# Sequence changes in a minibinder against gamma-glutamylcyclotransferase

The target is gamma-glutamylcyclotransferase from Gammaproteobacteria.

Target sequence: MLLDNRLFVYGTLAPNQPNARILAPLAGNWQPATVIGTVHPEGWGATMGYPAIKLIGTDSVKGFLLESPDLPAFWDELDEFEGADYRRVEVTAYPENGDAVQSFIYALNDQR

Starting binder sequence: NMTPKEEKIARKKIIASKMLKLNPPVFSKFFKTGSLDGFSQKDKVLILIFLKFVASIKKLEAQ

The two are predicted to dock like this:
Amino acid sequence: MLLDNRLFVYGTLAPNQPNARILAPLAGNWQPATVIGTVHPEGWGATMGYPAIKLIGTDSVKGFLLESPDLPAFWDELDEFEGADYRRVEVTAYPENGDAVQSFIYALNDQR
Amino acid sequence: NMTPKEEKIARKKIIASKMLKLNPPVFSKFFKTGSLDGFSQKDKVLILIFLKFVASIKKLEAQ
């Protein structure tokens, strides 16, 4: 299932970022991409200090799209790593050199 | 013929094995002592996510 094999990352899990090692064991490929959303400082917990995306607004947020057949076996651990301030949701990702695709993303939980 | 659950366990085992290969000295030290003391934060994160994989595998196998 293609959606279940895709993750968009924009923070510390991205290539060459502090936690890139967490995703390094996964087979697959990475490509630059964007999503539509807003970078927001809330919801990352007091000790992490990095921004979070809300999927609202019209801003283009640069990041990377991972396509990996190993993701279905890793979602539970990734969900735990991202914690309660983030929720795994669907998003349209726009690869720089390809058609838009459906992907998962960890976005800031809705505050209502 | 593997079930979806058995396939998930097999993939998790492969991923966990690859994690061990990212820094074998870190894991060798951790397995000897059973302690996170003296590890960098980067190495602690790697150890902890590996342990989550092991726990997840054991949980799925017990179901």

All structures and outcomes here are computed predictions, not measurements.

## Mutant 1: K12D and K42Y

Q: Binder Lys12, in helix 1, forms a salt bridge with target Glu77, touches Ala73 and hydrogen-bonds to its backbone. Binder Lys42, in helix 3, lies against the like-charged target Arg21. What do K12D and K42Y do together?

A: They give a predicted loss, and the model cannot place the binder reliably. Aspartate may repel Glu77, though the tyrosine could also contribute. The starting design remains the parent sequence.

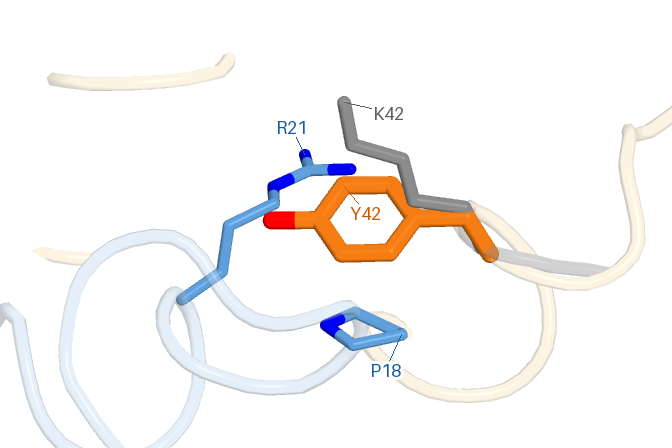
K42Y laid onto the parent's pose near target Pro18 and Arg21, with the old side chain gray, the new one orange and target residues blue. The close-ups each come from a single predicted structure, whose polar contacts are dashed; the text follows the consensus of the predictions, so the two can differ.

## Mutant 2: K12R

Q: K12R keeps the positive charge that pairs with target Glu77. Can arginine stand in for lysine?

A: The change is predicted to be deleterious, and the binding geometry becomes uncertain. Charge alone seems insufficient: the broader guanidinium group may fit poorly between Glu77 and the target's Ala73 backbone.

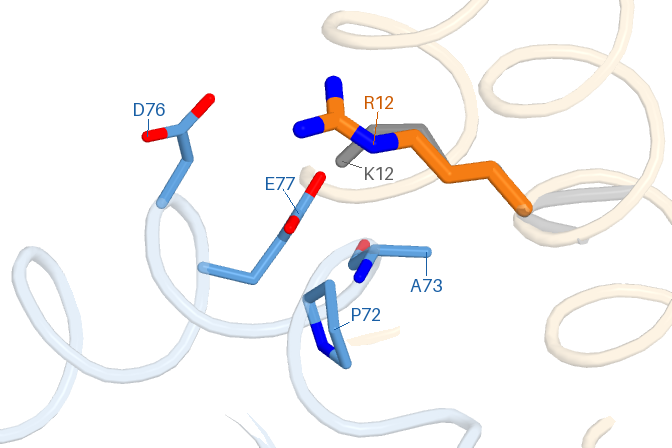
K12R laid onto the parent's pose, with target Pro72, Ala73, Asp76 and Glu77.

## Mutant 3: R11Y

Q: Binder Arg11, in helix 1, forms a salt bridge with target Asp70, hydrogen-bonds to the Pro69 backbone and touches Ala73. How does R11Y fare?

A: It is predicted to be neutral. Tyrosine gives up both polar bonds but rests against Asp70 and Ala73, while binder Leu22 gains contact with target Ala24. Packing may offset the lost bonds. The parent sequence keeps Arg11.

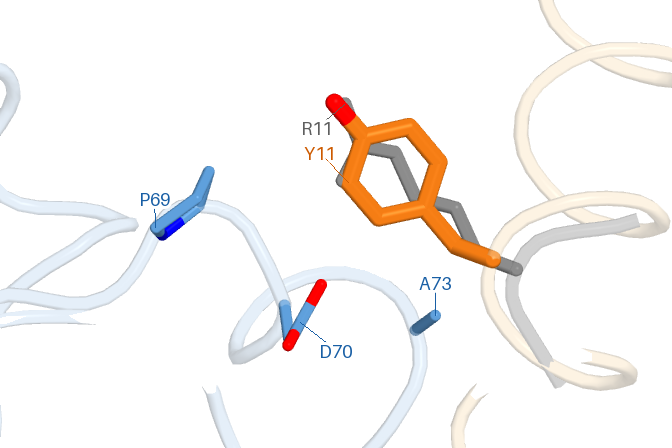
R11Y beside target Pro69, Asp70 and Ala73.

## Mutant 4: R11V and F53Y

Q: R11V replaces the arginine paired with target Asp70, and F53Y adds a hydroxyl to a helix 3 ring lying against target Phe74 and Glu77. What follows?

A: This mutant is less likely to bind, by the model, and yields no dependable contacts. Valine is short and a poor helix former, while the hydroxyl may be costly to bury. Either could be responsible.

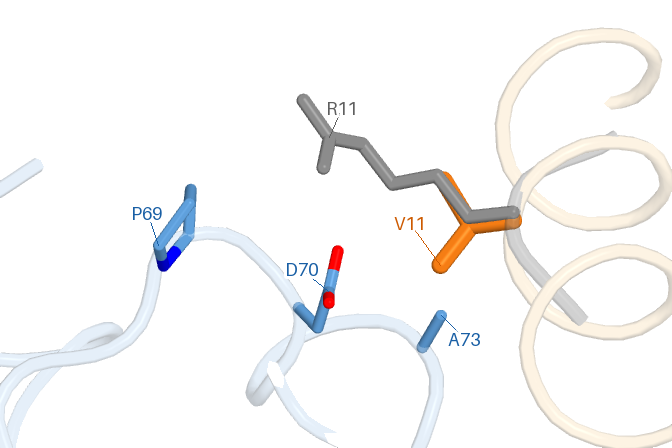
R11V laid onto the parent's pose, with target Pro69, Asp70 and Ala73.

## Mutant 5: K18L and K42T

Q: Binder Lys18, in helix 1, touches target Pro25 and hydrogen-bonds to its backbone, while binder Lys42 neighbors target Arg21. What happens when K18L and K42T remove both charges?

A: The pair is predicted to weaken binding, leaving the binder's position unclear. Leucine's side chain cannot donate a hydrogen bond, which may outweigh any relief of repulsion near Arg21, but the two effects are not separated.

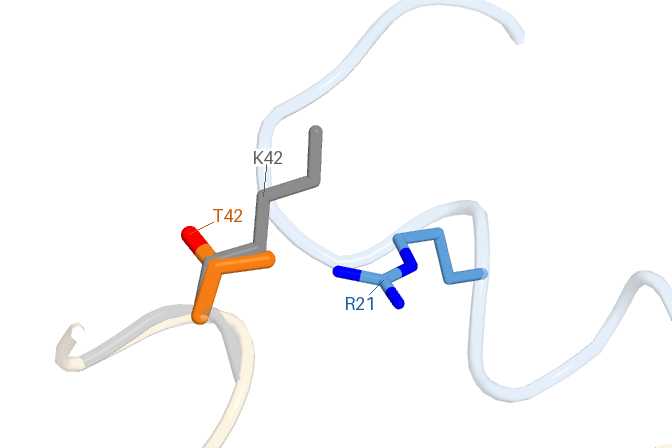
K42T laid onto the parent's pose beside target Arg21.

## Mutant 6: V45H

Q: Binder Val45, in helix 3, nestles against target Ile22 and Phe81. What is the effect of V45H?

A: The result is a predicted loss, with no trustworthy arrangement of the complex. The histidine ring may be too bulky for this space.

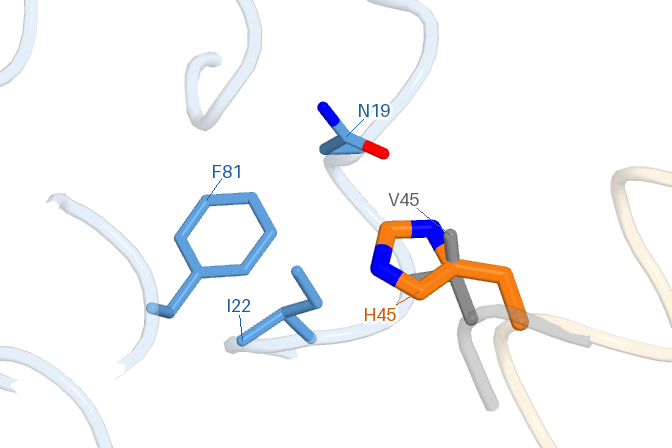
V45H among target Asn19, Ile22 and Phe81.

## Mutant 7: K12L and K18M

Q: Binder Lys12 bonds to target Ala73 and Glu77, and binder Lys18 to target Pro25. How do the hydrophobic changes K12L and K18M compare?

A: Together they are predicted to be deleterious, and the model does not settle on a binding mode. Both side chains resemble lysine's nonpolar stem but lack its amine, suggesting that at least one of those amines matters.

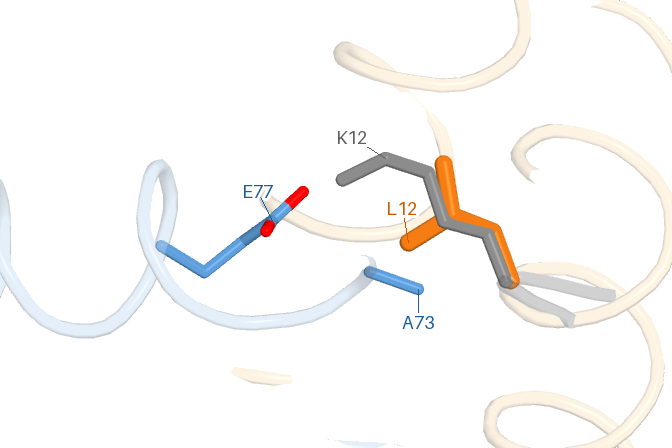
K12L laid onto the parent's pose, with target Ala73 and Glu77.

## Mutant 8: K12F

Q: K12F puts an aromatic ring where lysine meets target Ala73 and Glu77. What does the model predict?

A: Binding is predicted to weaken. The ring's contacts are uncertain, but it can form neither of lysine's polar bonds, and packing apparently does not compensate.

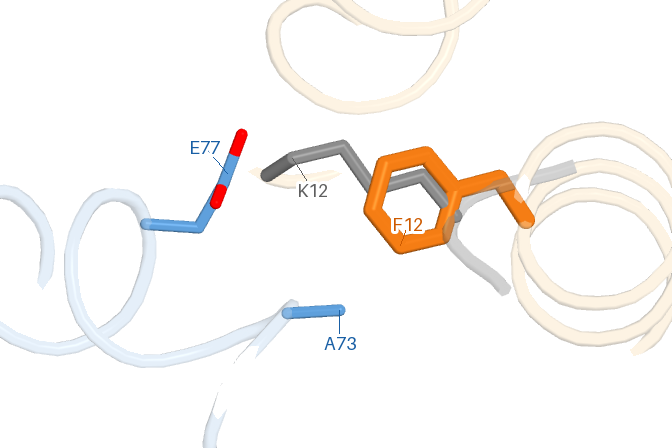
K12F beside target Ala73 and Glu77.

## Mutant 9: I15Y and D43Y

Q: Binder Ile15, in helix 1, touches target Leu26 and Asp70. Binder Asp43, in helix 3, forms a salt bridge with target Arg21. What comes of I15Y and D43Y?

A: The model finds this mutant less likely to bind and offers no firm placement. Crowding at position 15, the missing negative charge at 43, or both could explain it.

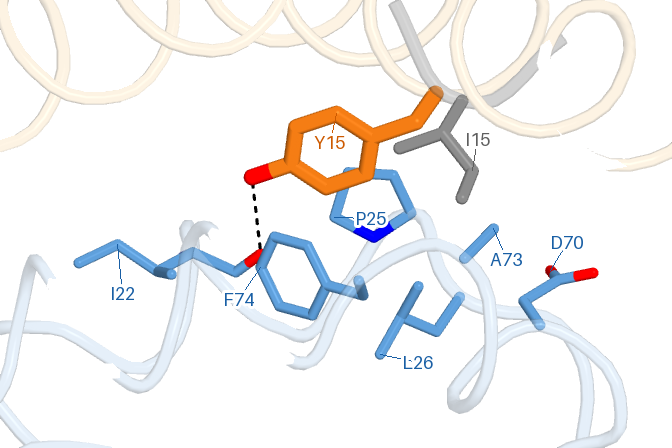
I15Y with target Ile22, Pro25, Leu26, Asp70, Ala73 and Phe74.

## Mutant 10: M19R and D43P

Q: Binder Met19, in helix 1, lies against target Pro25 and Phe74, and binder Asp43 pairs with target Arg21. How does the design respond to M19R and D43P?

A: It shows a predicted loss, and its new contacts cannot be read reliably. Arginine brings charge to a nonpolar patch, while proline removes a salt bridge and may distort helix 3. Their shares are unknown.

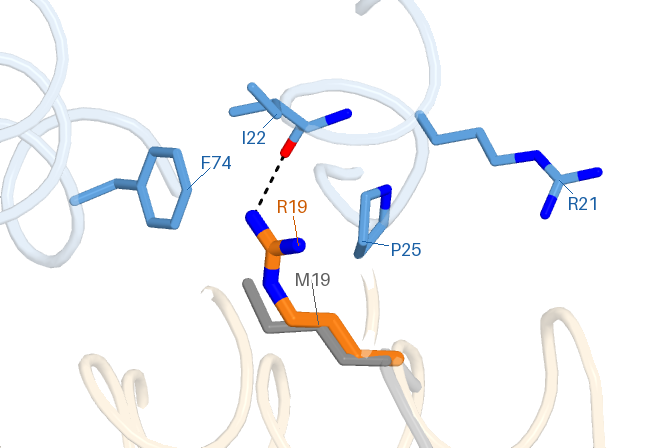
M19R near target Arg21, Ile22, Pro25 and Phe74.

## Mutant 11: K18D and F53Y

Q: K18D reverses the charge of the lysine bonded to target Pro25, and F53Y alters the ring against target Phe74 and Glu77. What is their joint effect?

A: They are predicted to be deleterious, with the complex poorly defined. Aspartate cannot donate to a backbone carbonyl and may repel nearby target Asp70. F53Y again has a companion change, so its own effect is unresolved.

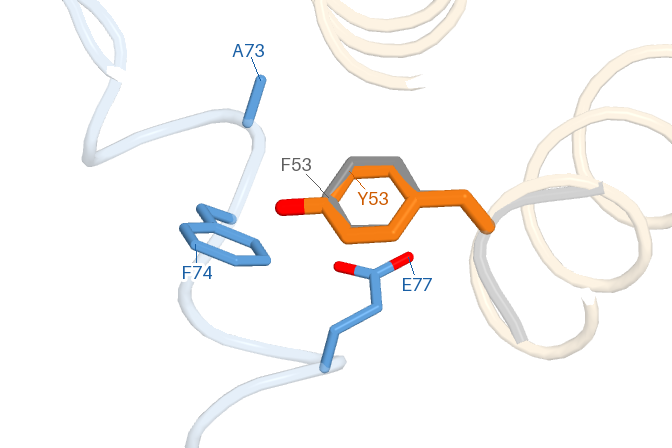
F53Y laid onto the parent's pose, with target Ala73, Phe74 and Glu77.

## Mutant 12: R11L

Q: R11L places leucine where arginine reaches target Pro69, Asp70 and Ala73. How does it compare with the parent sequence?

A: It is less likely to bind, by the model, and no clear interface emerges. Since tyrosine is tolerated here, the lost salt bridge is probably not the whole cause. Leucine may lack the reach or flat surface to compensate.

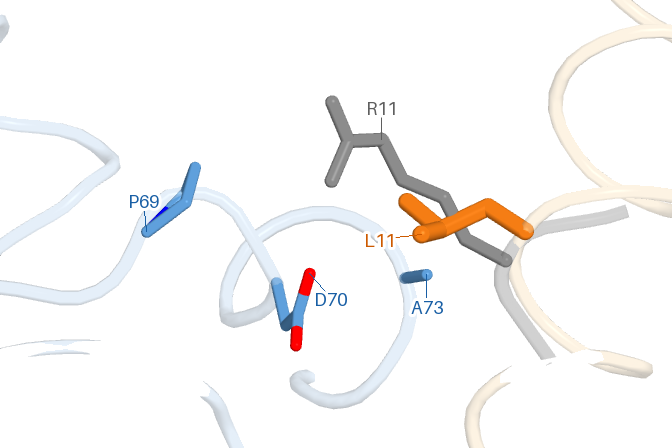
R11L beside target Pro69, Asp70 and Ala73.

## Mutant 13: K18R and N23E

Q: Binder Lys18 hydrogen-bonds to target Pro25, and Asn23, in a binder loop, only grazes target Arg21. What do K18R and N23E do?

A: They give a predicted gain, and this mutant becomes the parent sequence. Arg18 keeps the Pro25 contacts and adds a salt bridge to target Asp70, while Glu23 lies against Arg21 and pairs with its charge. Binder Ile15 and Leu22 also pick up target Phe74 and Ala24, respectively. The new charge pairs plausibly help, though neither change can be credited alone.

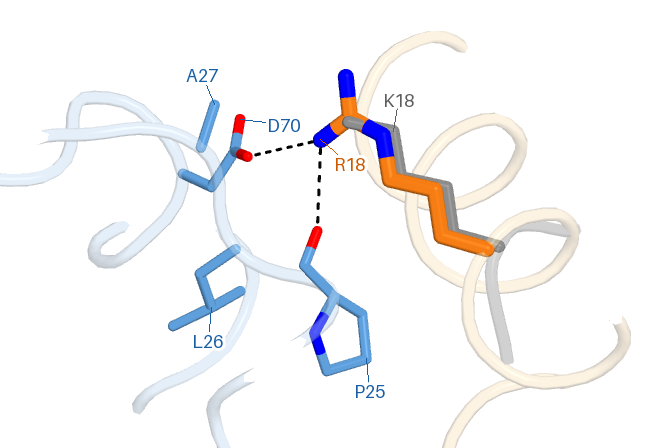
K18R with target Pro25, Leu26, Ala27 and Asp70.

## Mutant 14: R18G

Q: Binder Arg18 now spans target Pro25 and Asp70. What is the effect of R18G?

A: The predicted loss is large, and the binder has no assured position. Glycine removes every side-chain interaction here and may also loosen helix 1.

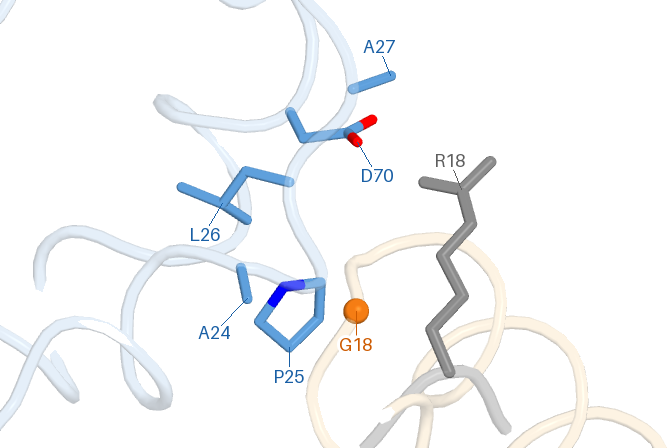
R18G laid onto the parent's pose, with target Ala24, Pro25, Leu26, Ala27 and Asp70.

## Mutant 15: K12V

Q: Binder Lys12 still bonds to target Ala73 and Glu77. How does K12V fare in this parent sequence?

A: It is predicted to weaken binding, and its contacts are uncertain. As with the other replacements here, the likely cause is the absence of a slender, amine-tipped side chain that reaches both partners.

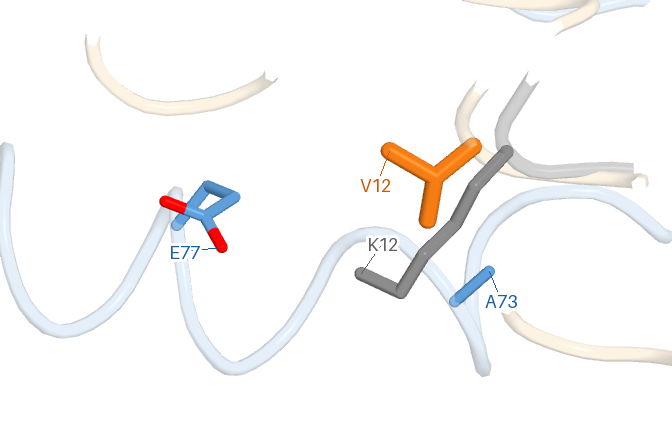
K12V beside target Ala73 and Glu77.

## Mutant 16: V45N

Q: V45N puts a polar amide where valine touches target Ile22 and Phe81. What results?

A: The change is predicted to be beneficial and joins the parent sequence. Asn45 leaves Ile22, stays against Phe81 and hydrogen-bonds to target Asn19. Binder Ile49 gains packing with target Phe74 and Glu77, while binder Ile15 loses Phe74. Unlike histidine, asparagine seems compact enough to fit while reaching a polar partner.

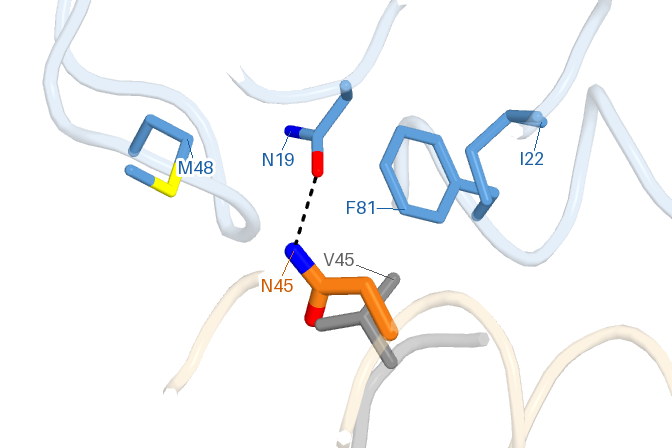
V45N among target Asn19, Ile22, Met48 and Phe81.

## Mutant 17: K42E and I49F

Q: Binder Lys42 now touches target Pro18 and hydrogen-bonds through its backbone to target Arg21. Binder Ile49, in helix 3, contacts target Ile22, Phe74 and Glu77. What do K42E and I49F do?

A: They are predicted to strengthen binding greatly, and both are kept. Phe49 retains isoleucine's partners and extends to target Leu78 and Phe81, while Glu42 makes the same contacts as lysine. Binder Ile15 regains target Phe74, and binder Leu22 loses contact with target Arg21. The ring probably fills the hydrophobic patch more fully, and glutamate may ease repulsion near Arg21, but neither change is tested alone.

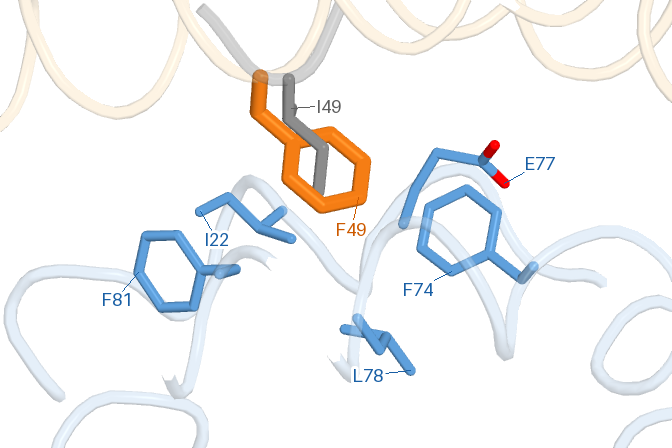
I49F with target Ile22, Phe74, Glu77, Leu78 and Phe81.

## The final design and what the target favors

The best design carries K18R, N23E, K42E, V45N and I49F. By the model, it is far more likely to bind than the start, and its interface is confidently predicted.

Final binder sequence: NMTPKEEKIARKKIIASRMLKLEPPVFSKFFKTGSLDGFSQEDKNLILFFLKFVASIKKLEAQ

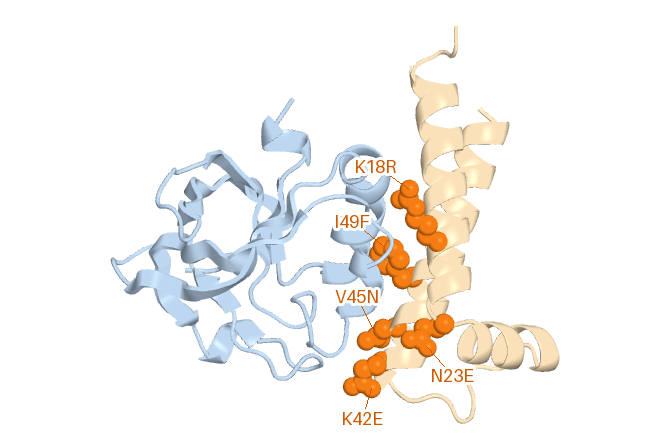
The final complex, with the target pale blue, the binder pale orange and side chains that differ from the start as orange spheres.

The predictions favor a hydrophobic center, with binder Ile15, Met19, Phe49 and Phe53 gathered around target Phe74. At its edge, they prefer a compact hydrogen-bonding residue at binder position 45, facing target Asn19.

Around this center they favor complementary charges. On helix 1, Lys12 meets target Glu77 and outperforms every replacement tried, Arg18 links target Pro25 and Asp70, and position 11 accepts arginine or tyrosine. Near target Arg21, the favored binder residues are the acidic Glu23, Glu42 and Asp43, although the evidence for these, as for the hydrophobic center, comes from paired changes.

The predictions disfavor replacing Lys12, or placing leucine at binder position 11, glycine at 18 or histidine at 45. More tentatively, they argue against extra bulk at 15, charge at 19 and proline at 43.